Mutating a minibinder against a DUF3597 domain-containing protein

Target sequence: MTDKQPNLGIDGYPRKKQDDEKISQDVLALFNTPSGQEVLKYLRSITIDVISGANISDNELRHLEGQRYLVALIIRRMNHATSIKSKDNE

Starting binder: GLEADLERFIEENGEEALSDYRAMRRFLIRQVRRIRAERAARGEDDEDDDDEEARELQRELRRALRKSVDDDDYVFYLARPLTLVVLVIRELNQ

The predicted pose of the binder on its target:
């Protein structure tokens, strides 16, 4: 009904900080391998890097927006986990 | 140009406005109108291809965002503005 402000994770869902960090660490661990990097490059090439024409349907455009957001969220999770590691090593 | 205008937009409204549908829509309407006026003034008013206009503006916006936003956030902020480029061009052609 009414939402409350909270501790929102990077994805906009209510999450404890420890849980949010664990998700980021798992995402980094998966994608920080050679094959993970190749998959990420592929995902970027079909979403973030795509240039759409003016004749794309509204539904397809919104699907592409969501796909771009999801791939960008993966990258944001990886960057988040990297910053945690830097802090811990200080 | 687009880069300077985007920097001012971000300074005036904050980076979060890049995801604000209304603010970003208004910004892009102004950009499309400016670009069309500049093309007309140069005699490059080949009216034809909305598809090429959309693609070119998306490329320019991607470059401008890359320079105006921290690399960590750059790709996150692309999704809404790239969508809005297409929607704005359609709206202005109605």
């Amino acid at each position: 009904m009414t939402d409350k402000q909270p501790n929102l994770g990077i994805d906009g869902y209510p999450r404890k900080k420890q849980d949010d960090e664990k998700i980021s660490q798992d995402v980094l661990a998966l994608f920080n391998t050679p094959s993970g990097q190749e998959v990420l490059k592929y995902l970027r090439s079909i979403t973030i890097d795509v240039i759409s024409g003016a004749n794309i349907s509204d539904n397809e455009l919104r699907h592409l927006e969501g796909q771009r957001y999801l791939v960008a969220l993966i990258i944001r999770r990886m960057n988040h986990a990297t910053s945690i590691k830097s802090k811990d090593n200080e | 140009g687009l880069e300077a205008d985007l920097e001012r937009f971000i300074e005036e409204n904050g980076e979060e406005a890049l995801s604000d549908y209304r603010a970003m829509r208004r910004f892009l309407i102004r950009q499309v109108r400016r670009i069309r006026a500049e093309r007309a003034a140069r005699g490059e008013d080949d009216e034809d291809d909305d598809d090429e206009e959309a693609r070119e503006l998306q490329r320019e916006l991607r470059r401008a965002l890359r320079k105006s936003v921290d690399d960590d956030d750059y790709v996150f902020y692309l999704a809404r503005p790239l969508t809005l480029v297409v929607l704005v061009i359609r709206e202005l052609n109605q």

All structures and binding outcomes here are computed predictions, not measurements.

Round 1. Q58L with F76W gives much lower predicted affinity. In the starting binder, Q58 lies against target I51 and hydrogen-bonds to the S52 backbone, while F76 rests on target Y69, A72 and R76. Leucine cannot make that bond and tryptophan may be too bulky, but the variant has no reliable placement to show which matters.

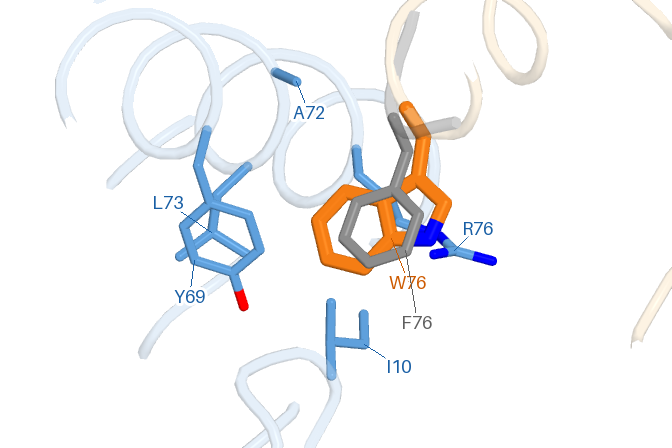
F76W beside target Y69, A72, L73 and R76, with the old side chain gray, the new one orange and target residues blue. Each close-up shows one of several predicted models, with close polar atoms joined by dashes; a bond that most other predictions lack is treated as absent in the text.

Round 2. R55N and R62N together are predicted to be strongly deleterious. These helix 4 arginines hydrogen-bond to the target backbone, R55 at I51 and R62 at I48, and R62 also pairs with target D49. No convincing complex emerges, possibly because asparagine lacks their reach and charge.

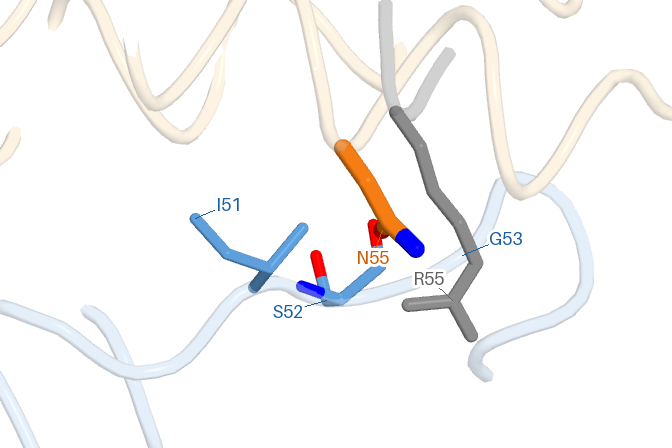
R55N near target I51, S52 and G53.

Round 3. With D73E and L82I, the binder is less likely to bind, by the model. Binder position 73 loses its faint contact with target R76, I82 meets target R68 as leucine did, and binder D72 gains a backbone hydrogen bond to target N79. These shifts do not clearly explain the decline.

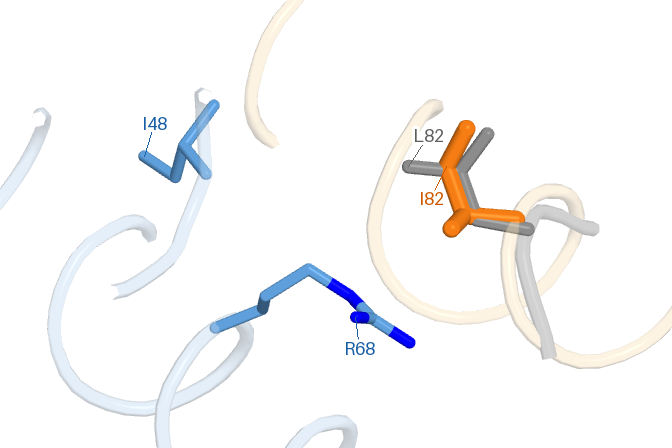
L82I with target I48 and R68.

Round 4. Predicted affinity falls sharply with F76Y and R90F, and the variant cannot be placed with confidence. Binder R90, on helix 5, forms a salt bridge with target D58 and hydrogen-bonds to the target's A54 and I56 backbone. Phenylalanine can do neither, though the hydroxyl added at 76 may share the blame.

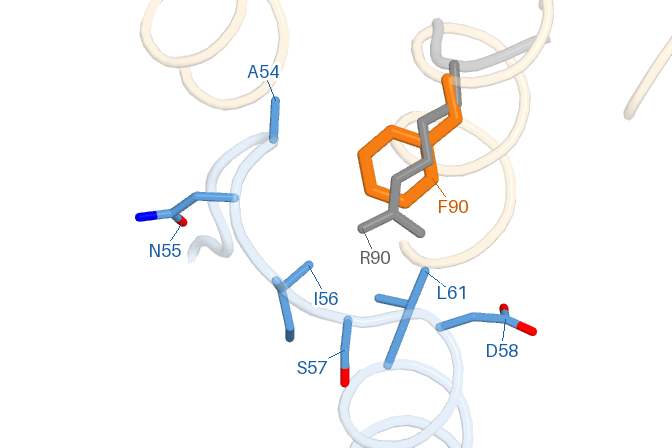
R90F among target A54, N55, I56, D58 and L61.

Round 5. I29V plus D51N is predicted to be beneficial. Binder position 29 has no lasting target contact either way. N51 keeps aspartate's contacts with target G53 and A54 and adds packing and a backbone hydrogen bond at N55, so a neutral amide may suit this loop. Elsewhere, binder D72 gains a backbone bond to target N79, and R55 loses its bond to target I51. Both mutations carry forward into the current lead.

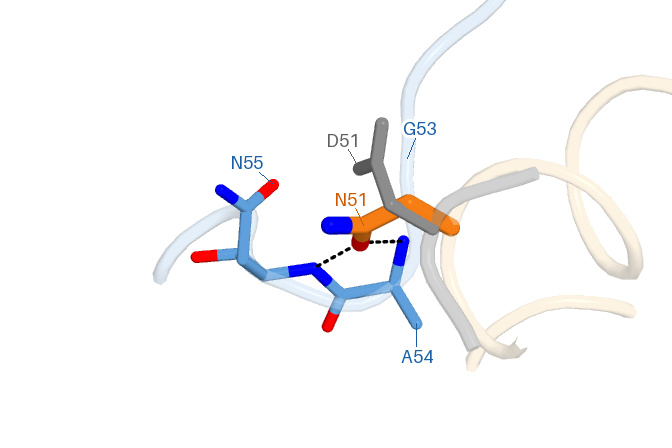
D51N beside target G53, A54 and N55.

Round 6. A54H, R62K and R90F make the binder far less likely to bind, by the model. In the current lead, A54 sits against the target's own A54, where histidine could be crowded. Lysine keeps the charge R62 offers target D49 but has fewer hydrogen-bond donors, and R90F again removes the partner of target D58. Without a dependable complex, these explanations stay tentative.

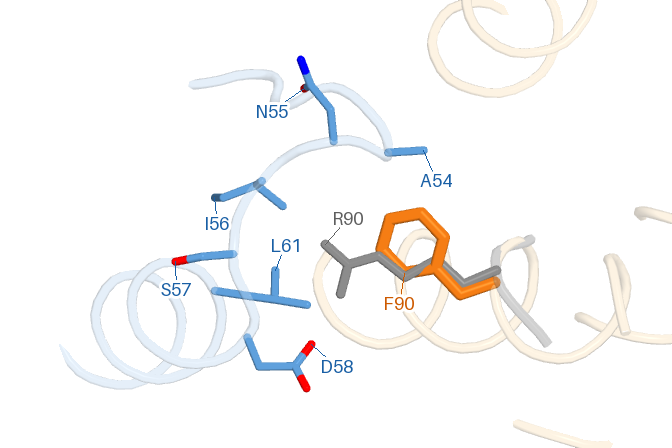
R90F, overlaid on the earlier design's pose, with target A54, I56, D58 and L61.

Round 7. For F76Y with T83G, predicted affinity is much lower. Binder Y76 hydrogen-bonds to target R76 but loses phenylalanine's contact with Y69. Binder T83 nestles against target L61 and E65 and hydrogen-bonds to E65, whereas glycine only grazes L61 and R68 and may loosen the helix. New contacts, including binder Y74 to target R44, evidently do not compensate.

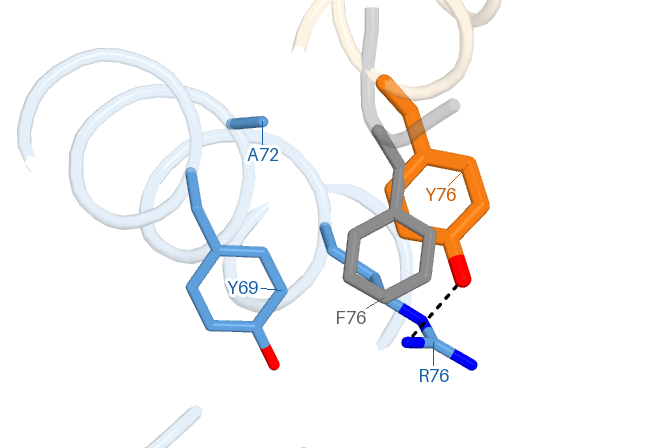
F76Y next to target Y69, A72 and R76.

Round 8. R55A and V75E raise predicted affinity. Alanine gives up most of R55's contact with target I51 and G53. Binder E75 keeps valine's packing against target I48 and I75, adds A72 and R44, and forms a salt bridge with R44. Glutamate plausibly fits because its carbons cover the nonpolar patch while its tip reaches the charge, although neither mutation is tested alone. Both join the current lead.

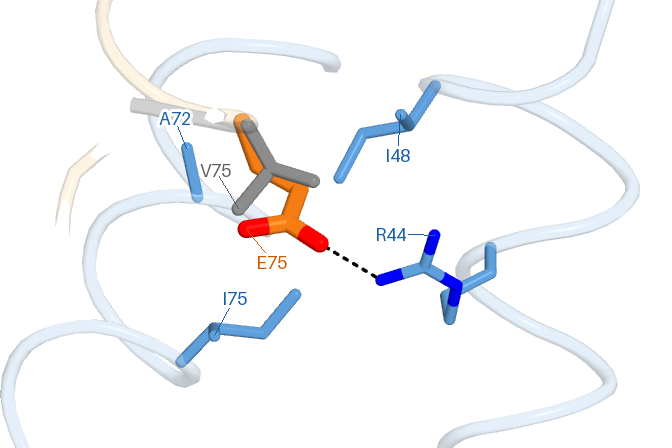
V75E with target R44, I48, A72 and I75.

Round 9. The pair A79L and R90L is predicted to be highly deleterious, leaving no trustworthy binding arrangement. Binder A79 lies against target Y69, where leucine may not fit. At 90, leucine cannot reproduce arginine's bonds to target D58 and the neighboring loop.

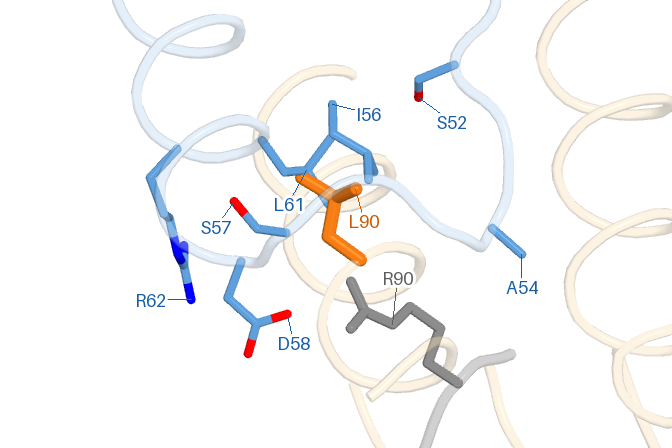
R90L, superimposed on the earlier design's pose, near target A54, I56, D58 and L61.

Round 10. With R34A, D71P and F76V, the binder is more likely to bind, by the model. Binder position 34 makes no steady contact before or after, and P71 brushes target N79 and may stiffen its own loop. V76 touches target Y69, A72 and R76, whereas F76 in the current lead reaches only Y69 and R76. A compact side chain may sit better here, but the credit cannot be divided. All three mutations are kept.

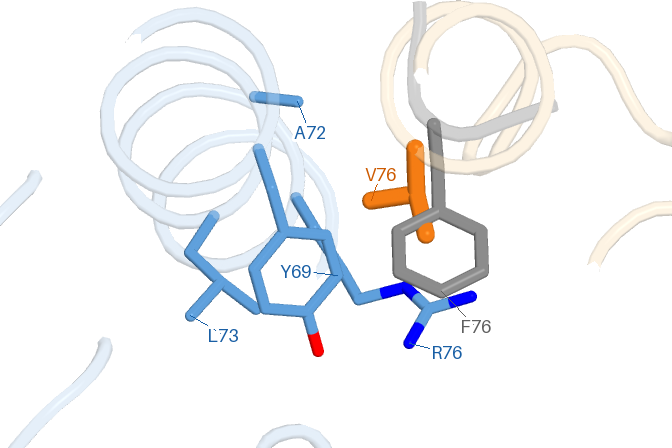
F76V against target Y69, A72, L73 and R76.

Round 11. Predicted affinity is lower with D72I and I89V. Binder I72 still touches target N79, but the backbone hydrogen bond disappears, perhaps because the branched residue reshapes the loop. Position 89 has no persistent target contact in either form.

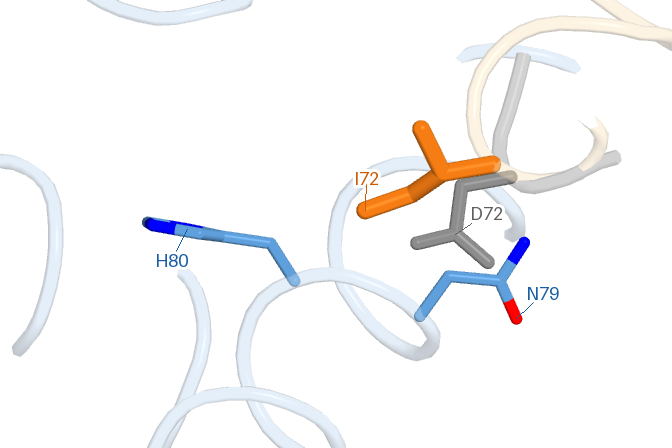
D72I beside target N79 and H80.

Round 12. R80Y with R90E brings a steep drop in predicted affinity, and no credible complex is found. These binder arginines form salt bridges with target E65 and D58, respectively. Tyrosine removes the charge at one site, and glutamate would probably repel the acid at the other.

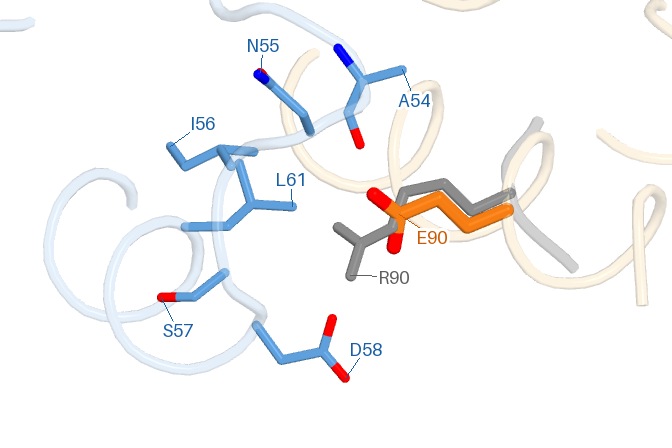
R90E, laid over the earlier design's pose, with target A54, I56, D58 and L61.

Round 13. Y21R and R80Q are predicted to be deleterious. Binder Q80 only skims target E65, losing arginine's salt bridge. R21, replacing a helix 3 tyrosine with no steady target contact, just reaches E65 and seems a poor substitute. Binder V76 also loses contact with target Y69.

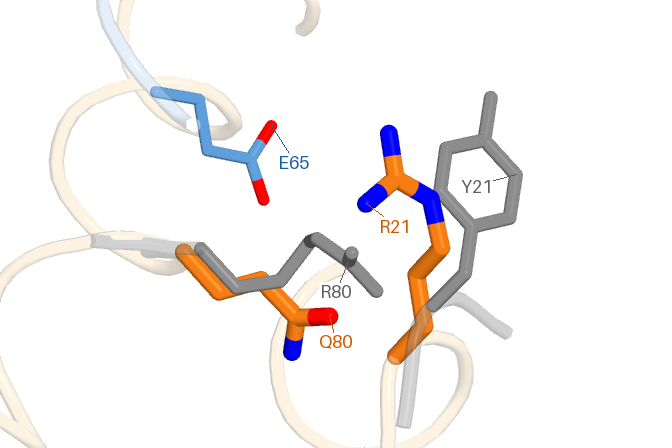
R80Q and Y21R around target E65.

Round 14. Combining Y21R, R80Q and I89V puts predicted affinity far below that of the current lead. Binder R21 now forms a salt bridge with target E65 while Q80 stays marginal, so supplying the charge from another helix appears insufficient. Only I89V separates this variant from the previous one. It has no steady target contact, so any cost is presumably indirect.

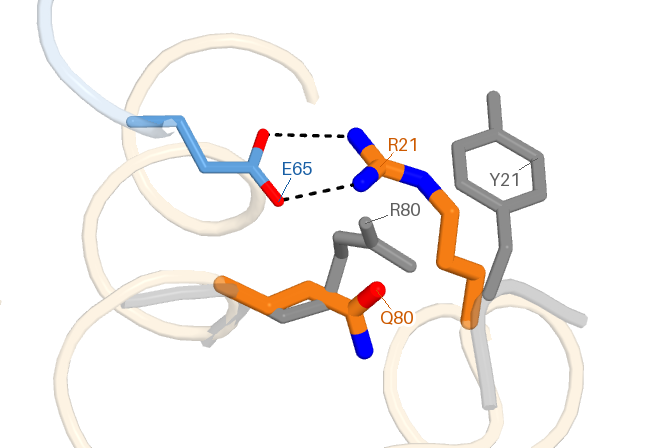
R80Q and Y21R with target E65.

Round 15. D72I with D73N leaves the binder less likely to bind, by the model. Binder I72 again lacks the backbone bond to target N79, and N73 trades a salt bridge with target R76 for a hydrogen bond. Binder R90 also loses its bond to target A54. Weaker polar anchoring is a plausible cause.

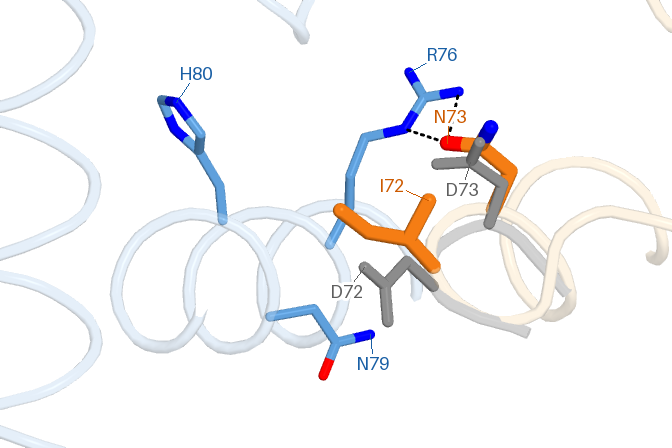
D72I and D73N near target R76, N79 and H80.

Round 16. R80K and V86K are predicted to be strongly deleterious, with no well-defined complex. Lysine at 80 keeps the charge but may not match arginine's fit against target E65. Binder V86 rests on target L61, where lysine would push a charge into a hydrophobic contact.

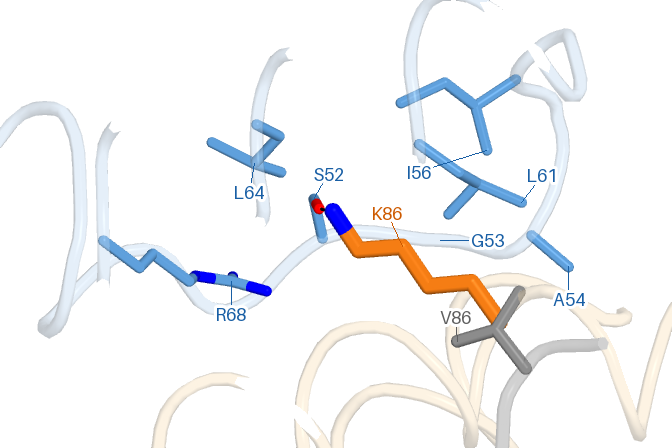
V86K among target I56, L61, L64 and R68.

The best design is the round 10 lead, which carries I29V, R34A, D51N, R55A, D71P, V75E and F76V. Its interface is confidently modelled, and its predicted affinity is much higher than at the start.

Final binder: GLEADLERFIEENGEEALSDYRAMRRFLVRQVRAIRAERAARGEDDEDDDNEEAAELQRELRRALRKSVDPDDYEVYLARPLTLVVLVIRELNQ

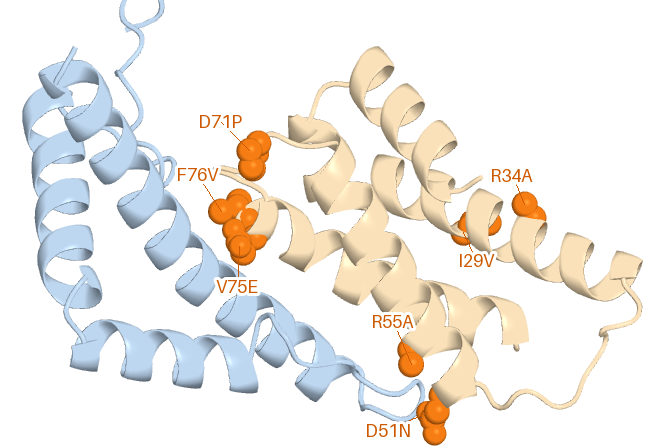
The final complex, with the target pale blue, the binder pale orange and side chains that differ from the start as orange spheres.

The predictions favor a binder whose helix 5 pairs modest side chains with well-placed charges. Binder V76 and A79 cover target Y69, L82 meets target R68, and T83, V86 and L87 gather around target L61, with T83 also hydrogen-bonding to E65. Arginines at binder 80 and 90 match target E65 and D58, while glutamate at 75 matches target R44. In the preceding binder loop, D72 holds target N79 through a backbone bond and D73 pairs with target R76. On helix 4, the polar N51, Q58 and R62 hydrogen-bond to the target backbone from I48 to A54.

The predictions disfavor replacing binder R62, R80 or R90, even with lysine at 62 or 80. They also weigh against tryptophan or tyrosine at 76, isoleucine at 72, glycine at 83 and lysine at 86. Every round combines mutations, so these preferences are inferences, best supported where a pattern recurs, as at 80 and 90.